# Nanobody mutations against bacterioferritin

Target, bacterial bacterioferritin: MVQKASSKLTDMLNKAIAREIQVSVQYMWQHVMAKGMNSAEVAEVFEEVAISEMKHAEKIAERIFYFDITPTTKPDPIKVGGTLAEMLEADAKAEEEAIDLYKQIIKQADSEGDSTTRLLFEQILADEEEHHDRFTTLLGK

Starting nanobody, numbered sequentially along its chain: EVQLVESGGGLVQAGESLRLSCAASGSISNAYTVGWYRQPPGKQREGVAAITRNGRTSYAESVKGRFAISKANAKNTVYLQMNSLRPEDTAVYYCKVSLRRGSYWGQGTQVTVSS

Predicted starting complex, target first:
């Protein structure tokens, strides 16, 4: 009838929200701090991806609120600073961690018959794989 | 896919000004950056100026305060105003457009600044 979610799934959704808040701020700050001729192109990528991540946070928060769970406002640790290469390395690693988590969320949602959460995270996962590709390409990998 | 044609180069004396233009065969409004690079005689190509799709500009330290980049999206053209030119500004100047999947370069225009 009306979809319900286990505490395991809603805990994972809050983990996703915390990560999305973290990277939306991290990437936007990197956009601001990446200055000079050598960074101009990459800074635009940081801004574009940061906006995408905040939209992910919104969608996940809407979903967890549908389950009457208050979305977390506490971000995961934000990592800024360093060289442009260090920024890109940190970001690529952050995307890898999100890809792993979102695959787990997809599996958990499917096991609970939660087709809407599964679809949402399949769409978000595709975006995260694209972000990972962009960051690794900019690193020259 | 995008062709770039630079113009406005030439021979000038130190202290004079030049304006370079780069005409693109297609839209540059969605490019991450459009900009100018230069290759001085016997040296590697180096960045000069860039402008982002939202209008944010960046400059090499050696040209700050003397050069100004601008773009006219409706004309698919990027400009480099070069003031207070010095002999060390002598180079072939290249236009570059950066897109998600790659970059496109013009053929270059020679700028020669005599003392």
């Amino acid at each position: 009838m009306v979809q319900k979610a286990s505490s395991k799934l809603t805990d994972m959704l809050n983990k996703a929200i915390a990560r999305e808040i973290q990277v939306s701020v991290q990437y936007m700050w990197q956009h601001v701090m990446a200055k000079g001729m050598n960074s101009a192109e990459v800074a635009e990528v940081f801004e574009e991806v940061a906006i995408s991540e905040m939209k992910h946070a919104e969608k996940i928060a809407e979903r967890i609120f549908y389950f009457d769970i208050t979305p977390t406002t506490k971000p995961d640790p934000i990592k800024v600073g360093g060289t442009l290469a260090e920024m890109l390395e940190a970001d690529a690693k952050a995307e890898e961690e999100a890809i792993d988590l979102y695959k787990q969320i997809i599996k958990q949602a499917d096991s609970e018959g939660d087709s809407t959460t599964r679809l949402l995270f399949e769409q978000i996962l595709a975006d995260e794989e694209e972000h990972h590709d962009r960051f690794t390409t900019l690193l020259g990998k | 896919e995008v062709q770039l044609v630079e113009s406005g180069g030439g021979l000038v004396q130190a202290g004079e000004s030049l304006r370079l233009s780069c005409a693109a065969s297609g839209s540059i409004s969605n490019a991450y950056t459009v900009g100018w690079y230069r290759q001085p005689p016997g040296k590697q190509r180096e960045g000069v100026a860039a402008i982002t799709r939202n209008g944010r500009t960046s400059y090499a330290e050696s040209v700050k305060g003397r050069f100004a980049i601008s773009k006219a999206n409706a004309k698919n053209t990027v400009y480099l105003q070069m003031n207070s030119l010095r002999p060390e500004d002598t180079a072939v100047y290249y236009c570059k457009v950066s897109l998600r999947r790659g970059s496109y370069w013009g053929q270059g225009t020679q700028v020669t600044v005599s003392s």

All structures and effects on binding described here are computer predictions, not laboratory measurements.

## Step 1: R53P + S58D

Q: What do proline and aspartate do in CDR2?

A: The variant ranks worse than the starting design, which remains the incumbent. Neither has a reliable pose, so contacts cannot explain the difference.

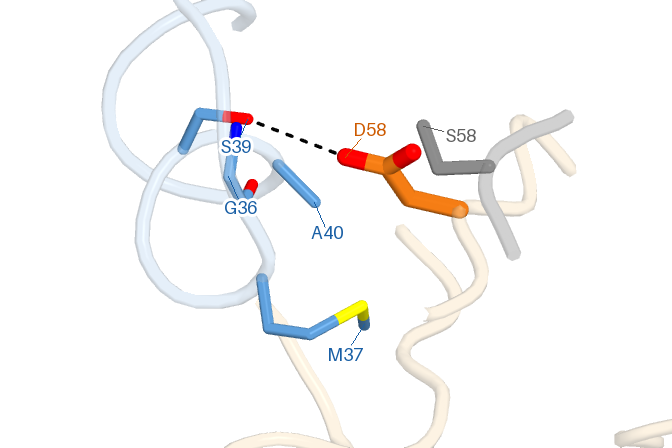
S58D near target Gly36, Met37 and Ala40, with the old side chain gray, the new one orange and target residues blue. These views use one predicted model apiece and draw its polar contacts as dashes; the discussion ignores those that don't recur across predictions.

## Step 2: T33A + T57K

Q: How does alanine in CDR1 fare with lysine in CDR2?

A: This pair also ranks worse and is dropped. There is still no dependable pose to interpret.

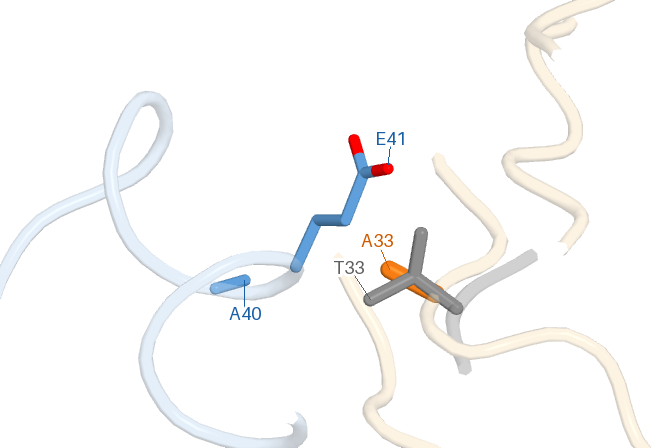
T33A beside target Ala40 and Glu41.

## Step 3: S58Y + S103D

Q: What if two serines become a CDR2 tyrosine and a CDR3 aspartate?

A: The result is expected to be a stronger binder and becomes the incumbent. A credible pose emerges, with Tyr58 lying against target Gly36, Met37 and Ala40. Asp103 sits near the target's like-charged Glu41, so the ring's packing seems the likelier benefit, though neither mutation is tested alone.

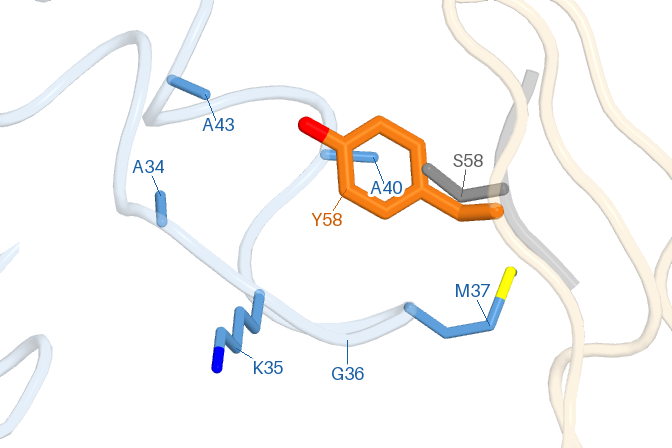
S58Y with target Gly36, Met37 and Ala40.

## Step 4: Y32F + R53H + R100K

Q: How conservative are these mutations, one in each CDR?

A: Together they rank far worse and are discarded. The pose becomes uncertain. In the incumbent, Tyr32 hydrogen-bonds to target Glu48 and Arg134, Arg53 pairs with target Glu44, and Arg100 with target Glu48 and Glu130. Phenylalanine lacks the hydroxyl and histidine is mostly uncharged, so either could be costly.

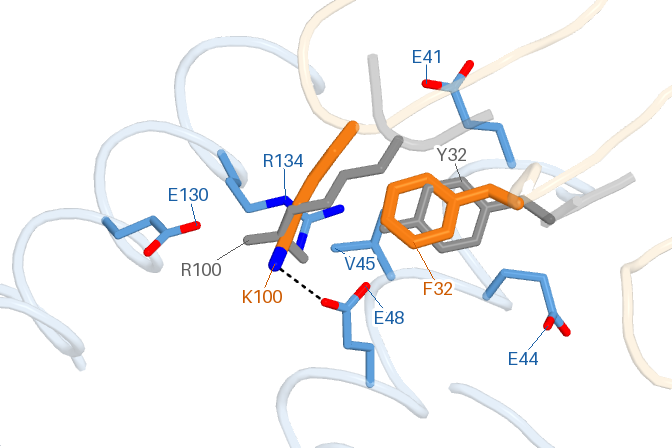
Y32F + R100K among target Glu48, Glu130 and Arg134.

## Step 5: T33A + R100K

Q: What happens when these two earlier mutations meet?

A: The combination ranks better and is kept. Ala33 still touches target Ala40 but leaves Glu41, while Lys100 keeps the salt bridge to target Glu130 and loses Glu48. The gain may come from elsewhere: Thr52 now packs against target Ala40, Asn54 hydrogen-bonds to target Glu44, and Asp103 pairs with target Lys141.

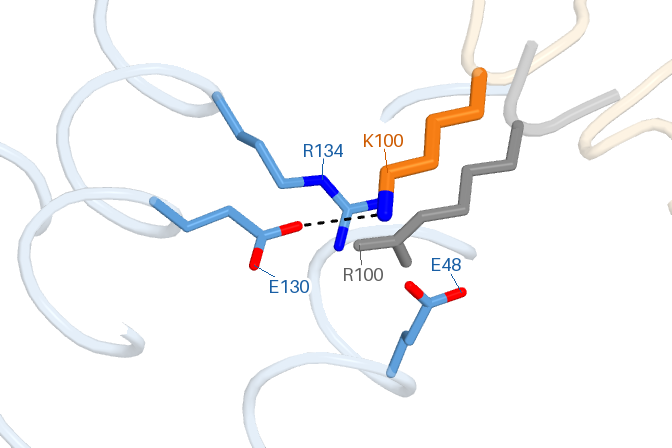
R100K near target Glu48, Glu130 and Arg134.

## Step 6: N54S + Y58W

Q: How does CDR2 take a smaller polar residue and a larger ring?

A: A weaker binder is expected, so the incumbent stays. Ser54 hydrogen-bonds to target Glu44 but lacks Asn54's bond to Glu47. Trp58 covers target Gly36 and Met37, giving up Ser39 and Ala40. Either loss might contribute.

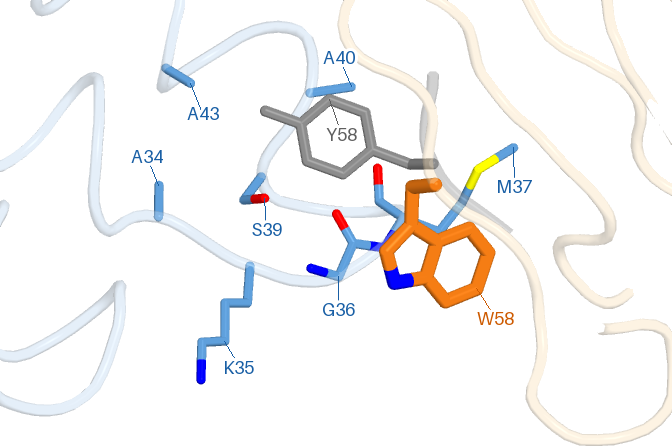
Y58W beside target Gly36, Met37, Ser39 and Ala40.

## Step 7: Y58W + Y59Q

Q: And if the tryptophan comes with a neighboring glutamine?

A: This version ranks better and takes over as the incumbent. Trp58 spans target Lys35, Gly36 and Met37, a loop that may suit a broad ring. Gln59 makes no lasting contact, where Tyr59 only grazed target Met37. Ala33 gains target Glu41, but Arg53 loses its salt bridge to target Glu44 and Arg56 its bond to the target's Val32 backbone. These trades do not clearly explain the improvement.

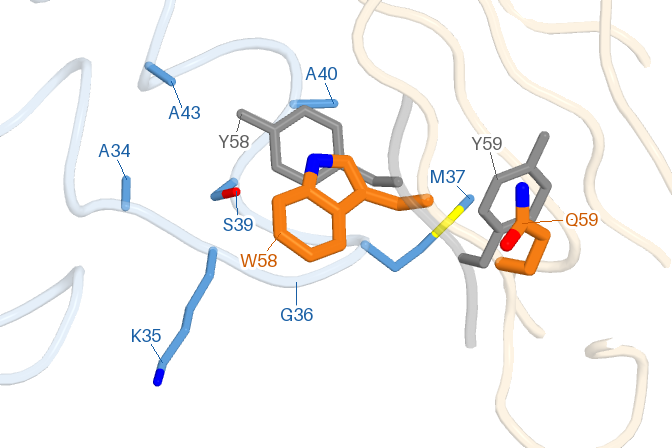
Y58W + Y59Q by target Lys35, Gly36 and Met37.

## Step 8: A50R + N54E

Q: What comes of adding opposite charges to CDR2?

A: The design ranks far worse and is set aside, with no reliable pose. Ala50 was packed against target Met37, where arginine may be too bulky. Asn54 was hydrogen-bonded to target Glu44 and Glu47, which would probably repel glutamate.

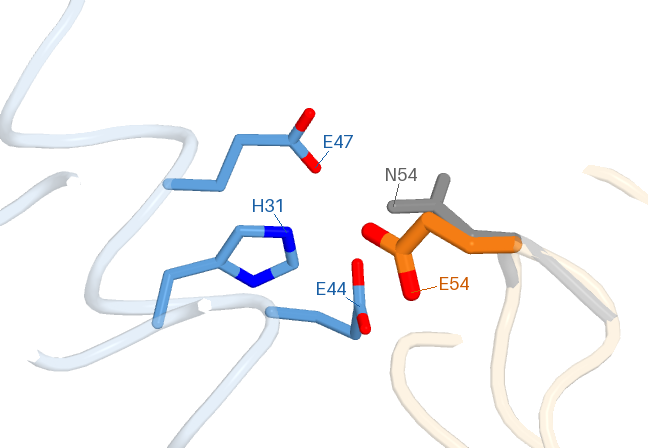
N54E laid onto the incumbent's pose near target Glu44 and Glu47.

## Step 9: N54V + K100R

Q: How does valine at 54 do with arginine restored at 100?

A: It is expected to be a weaker binder and is not kept. Valine's side chain cannot hydrogen-bond to target Glu44 and Glu47, and only brushes the former. Arg100 adds a salt bridge to target Glu48, but Arg53 loses its own, along with a bond to the target's Glu44 backbone. The polar losses plausibly outweigh the gain.

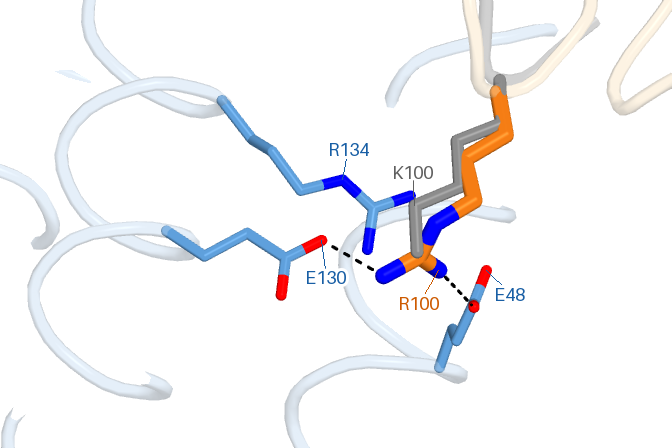
K100R with target Glu48, Glu130 and Arg134.

## Step 10: N54S + S98K

Q: What about serine at 54 with a lysine in CDR3?

A: The pair ranks far worse, leaving the incumbent in place. No convincing pose remains. Ser98 was packed against target Glu41, and lysine may be too long there despite its complementary charge. It is the likelier cause, since Ser54 retained a pose in step 6.

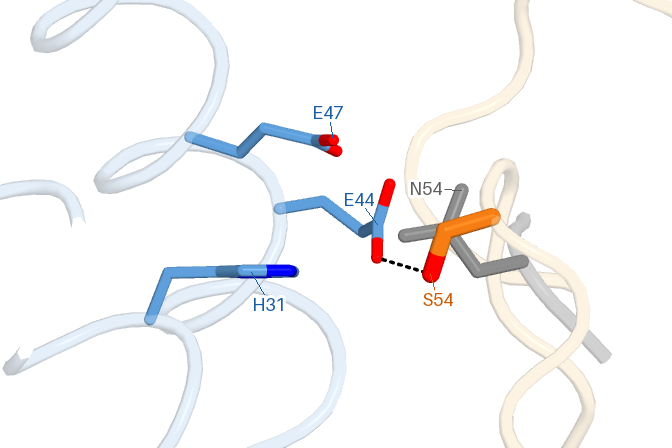
N54S near target His31, Glu44 and Glu47.

## Step 11: R56F + W58S

Q: What if CDR2 gains a ring at 56 and loses one at 58?

A: A far weaker binder is expected, and the change is rejected. The pose is no longer dependable. Phenylalanine cannot reproduce Arg56's hydrogen bond to the target's Ala34 backbone, and serine is probably too small to cover Trp58's patch.

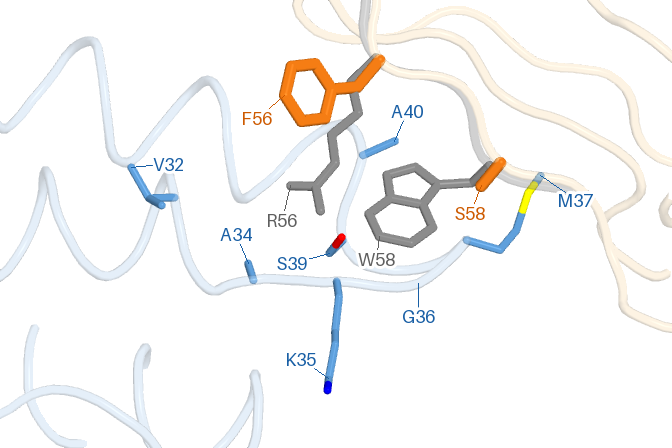
R56F + W58S laid onto the incumbent's pose near target Ala34, Lys35, Gly36 and Met37.

## Step 12: A33L + W58S + K100R

Q: How does Ser58 fare with larger residues at 33 and 100?

A: This variant ranks far worse and is dropped, again without a trustworthy pose. Leucine might crowd target Ala40 and Glu41, which Ala33 touched, but the removal of Trp58 could be explanation enough.

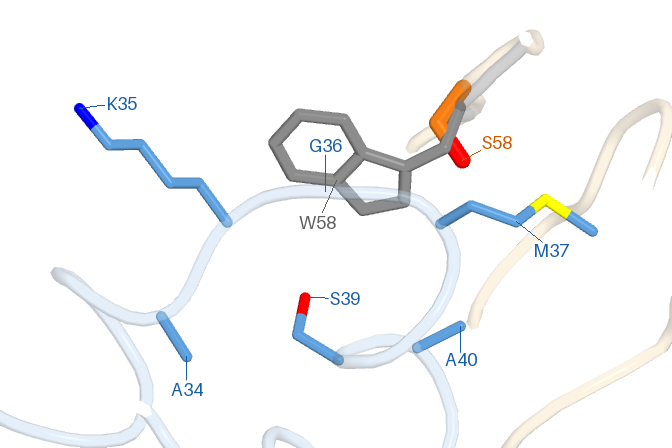
W58S laid onto the incumbent's pose by target Lys35, Gly36 and Met37.

## Step 13: W58E + K100R

Q: What does glutamate at 58 do alongside Arg100?

A: The design ranks worse, so the incumbent holds. Glu58 still packs along target Lys35, Gly36 and Met37 and hydrogen-bonds to the Gly36 backbone, while Arg100 adds a bridge to target Glu48. However, Arg56 now lies near the target's positive Lys35, and Arg53 loses its bond to the target's Glu44 backbone, which may offset those gains.

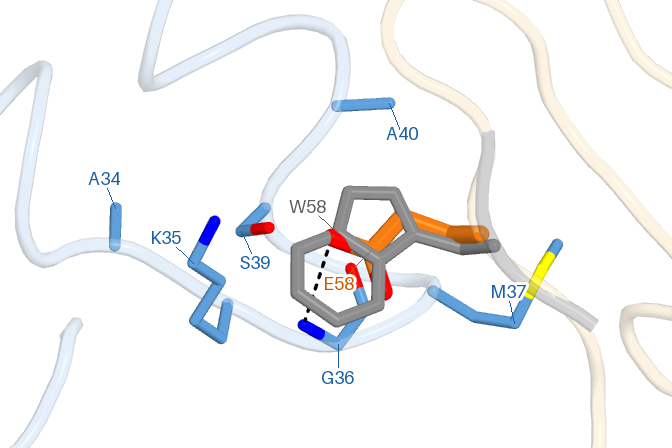
W58E beside target Lys35, Gly36 and Met37.

## Step 14: W58S + K100R

Q: And with serine in that same pairing?

A: It ranks far worse than the incumbent and is discarded. The pose is unresolved, so step 12's failure did not require leucine. Only position 58 differs from step 13, suggesting that this site needs enough length to pack along the target loop.

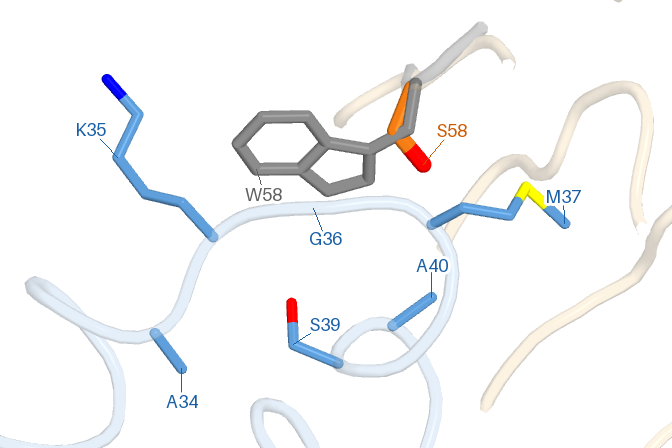
W58S near target Lys35, Gly36 and Met37.

## Step 15: N54S + T57K + S98N

Q: How do these polar mutations in CDR2 and CDR3 combine?

A: They give what is expected to be a stronger binder, the new incumbent. Asn98 keeps the packing against target Glu41 and adds a hydrogen bond. Ser54 bonds to target Glu44 through both backbone and side chain, giving up Glu47, while position 57 still has no steady contact. Arg56 regains the target's Val32 backbone and Lys100 bridges to target Glu48, though Ala33 loses target Glu41. Asn98 is a plausible contributor, but its effect is not isolated.

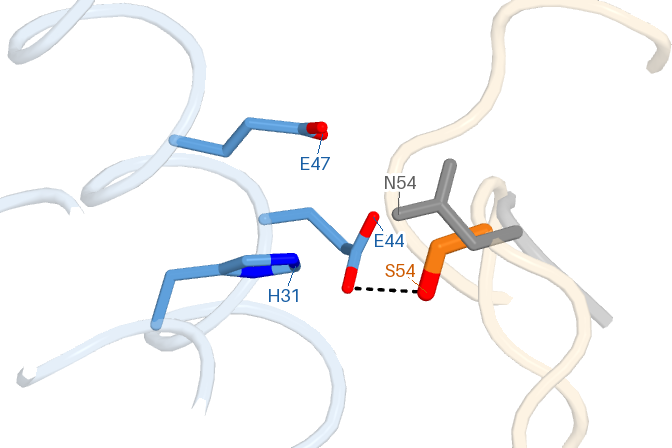
N54S with target His31, Glu44 and Glu47.

## Step 16: S54R + K100Q

Q: What if a positive charge moves from 100 to 54?

A: The variant ranks far worse and is not adopted. Its placement is uncertain. Neutral glutamine cannot replace Lys100's salt bridges to target Glu48 and Glu130, and arginine may not fit where Ser54 meets target Glu44.

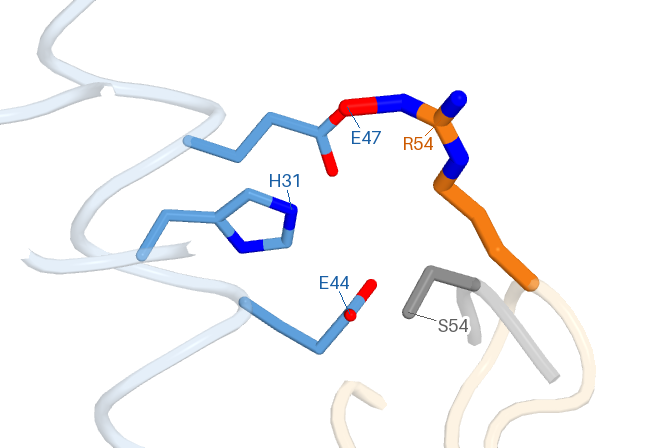
S54R near target His31, Glu44 and Glu47.

## Step 17: S54M + D103G

Q: How do methionine in CDR2 and glycine in CDR3 perform?

A: A far weaker binder is expected, so the incumbent stands. No reliable pose is found. Methionine lacks the hydroxyl that bonded to target Glu44. Glycine removes Asp103's like-charge encounter with target Glu41, but also its salt bridge to Lys141. Either mutation could be responsible.

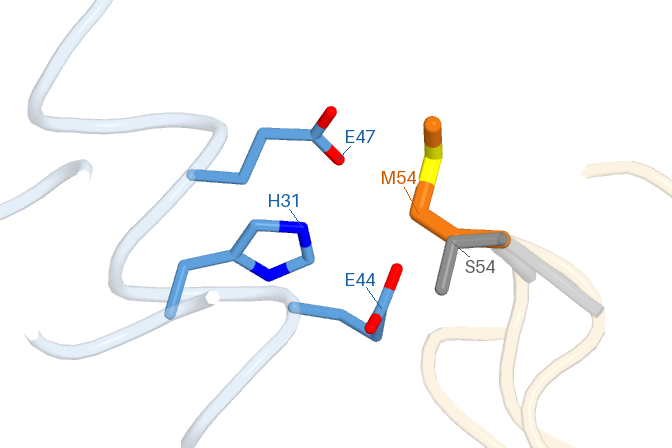
S54M laid onto the incumbent's pose near target Glu44 and Glu47.

## Step 18: Y32F + R53P

Q: What follows from pairing Phe32 with proline at 53?

A: This design ranks far worse and is rejected, with its pose in doubt. Tyr32's hydrogen bonds to target Glu48 and Arg134 are no longer possible, nor is Arg53's salt bridge to Glu48. Proline may also distort CDR2. As in step 4, both positions change together, so their costs cannot be separated.

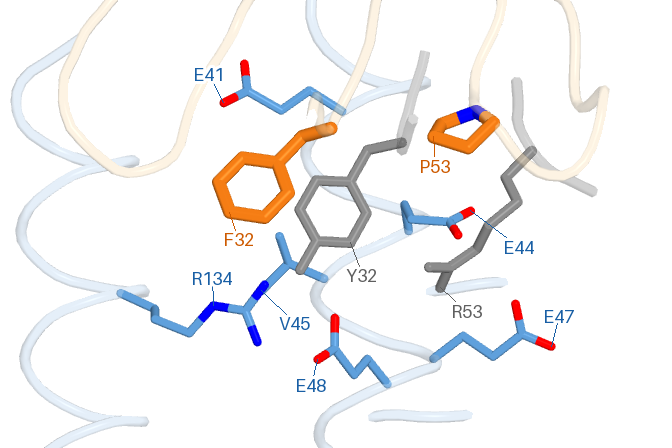
Y32F + R53P among target Glu44, Glu48 and Arg134.

## What this target wants from a binder

The best design comes from step 15 and carries T33A + N54S + T57K + S58W + Y59Q + S98N + R100K + S103D. It ranks far better than the start and has a confidently predicted interface.

Final nanobody: EVQLVESGGGLVQAGESLRLSCAASGSISNAYAVGWYRQPPGKQREGVAAITRSGRKWQAESVKGRFAISKANAKNTVYLQMNSLRPEDTAVYYCKVNLKRGDYWGQGTQVTVSS

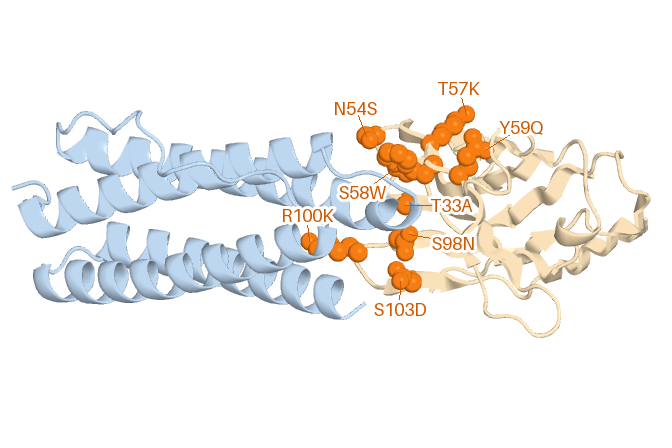
The whole final complex, with the target pale blue, the binder pale orange and side chains that differ from the start as orange spheres.

The predictions favor a large aromatic at binder position 58, covering target Lys35, Gly36 and Met37. Binder Tyr37 and Ala50 also pack against Met37, while the compact Ala33 and Thr52 meet target Ala40.

The target's acidic helical surface appears to want hydrogen-bond donors and well-placed positive charges. Binder Tyr32 packs along it and bonds to target Glu48 and Arg134. Arg53 pairs with target Glu48, Arg56 with Glu44, and Lys100 with Glu48 and Glu130. Small polar residues suit the remaining sites: serine or asparagine at 54 for target Glu44, and asparagine at 98 for target Glu41. Binder Asp103 supplies a negative partner for target Lys141.

The predictions argue most clearly against serine at 58. With less certainty, because these mutations came in groups, they disfavor long, acidic or hydrophobic residues at 54, arginine at 50, lysine at 98, and removing Tyr32's hydroxyl or the charges at 53, 56, 100 and 103.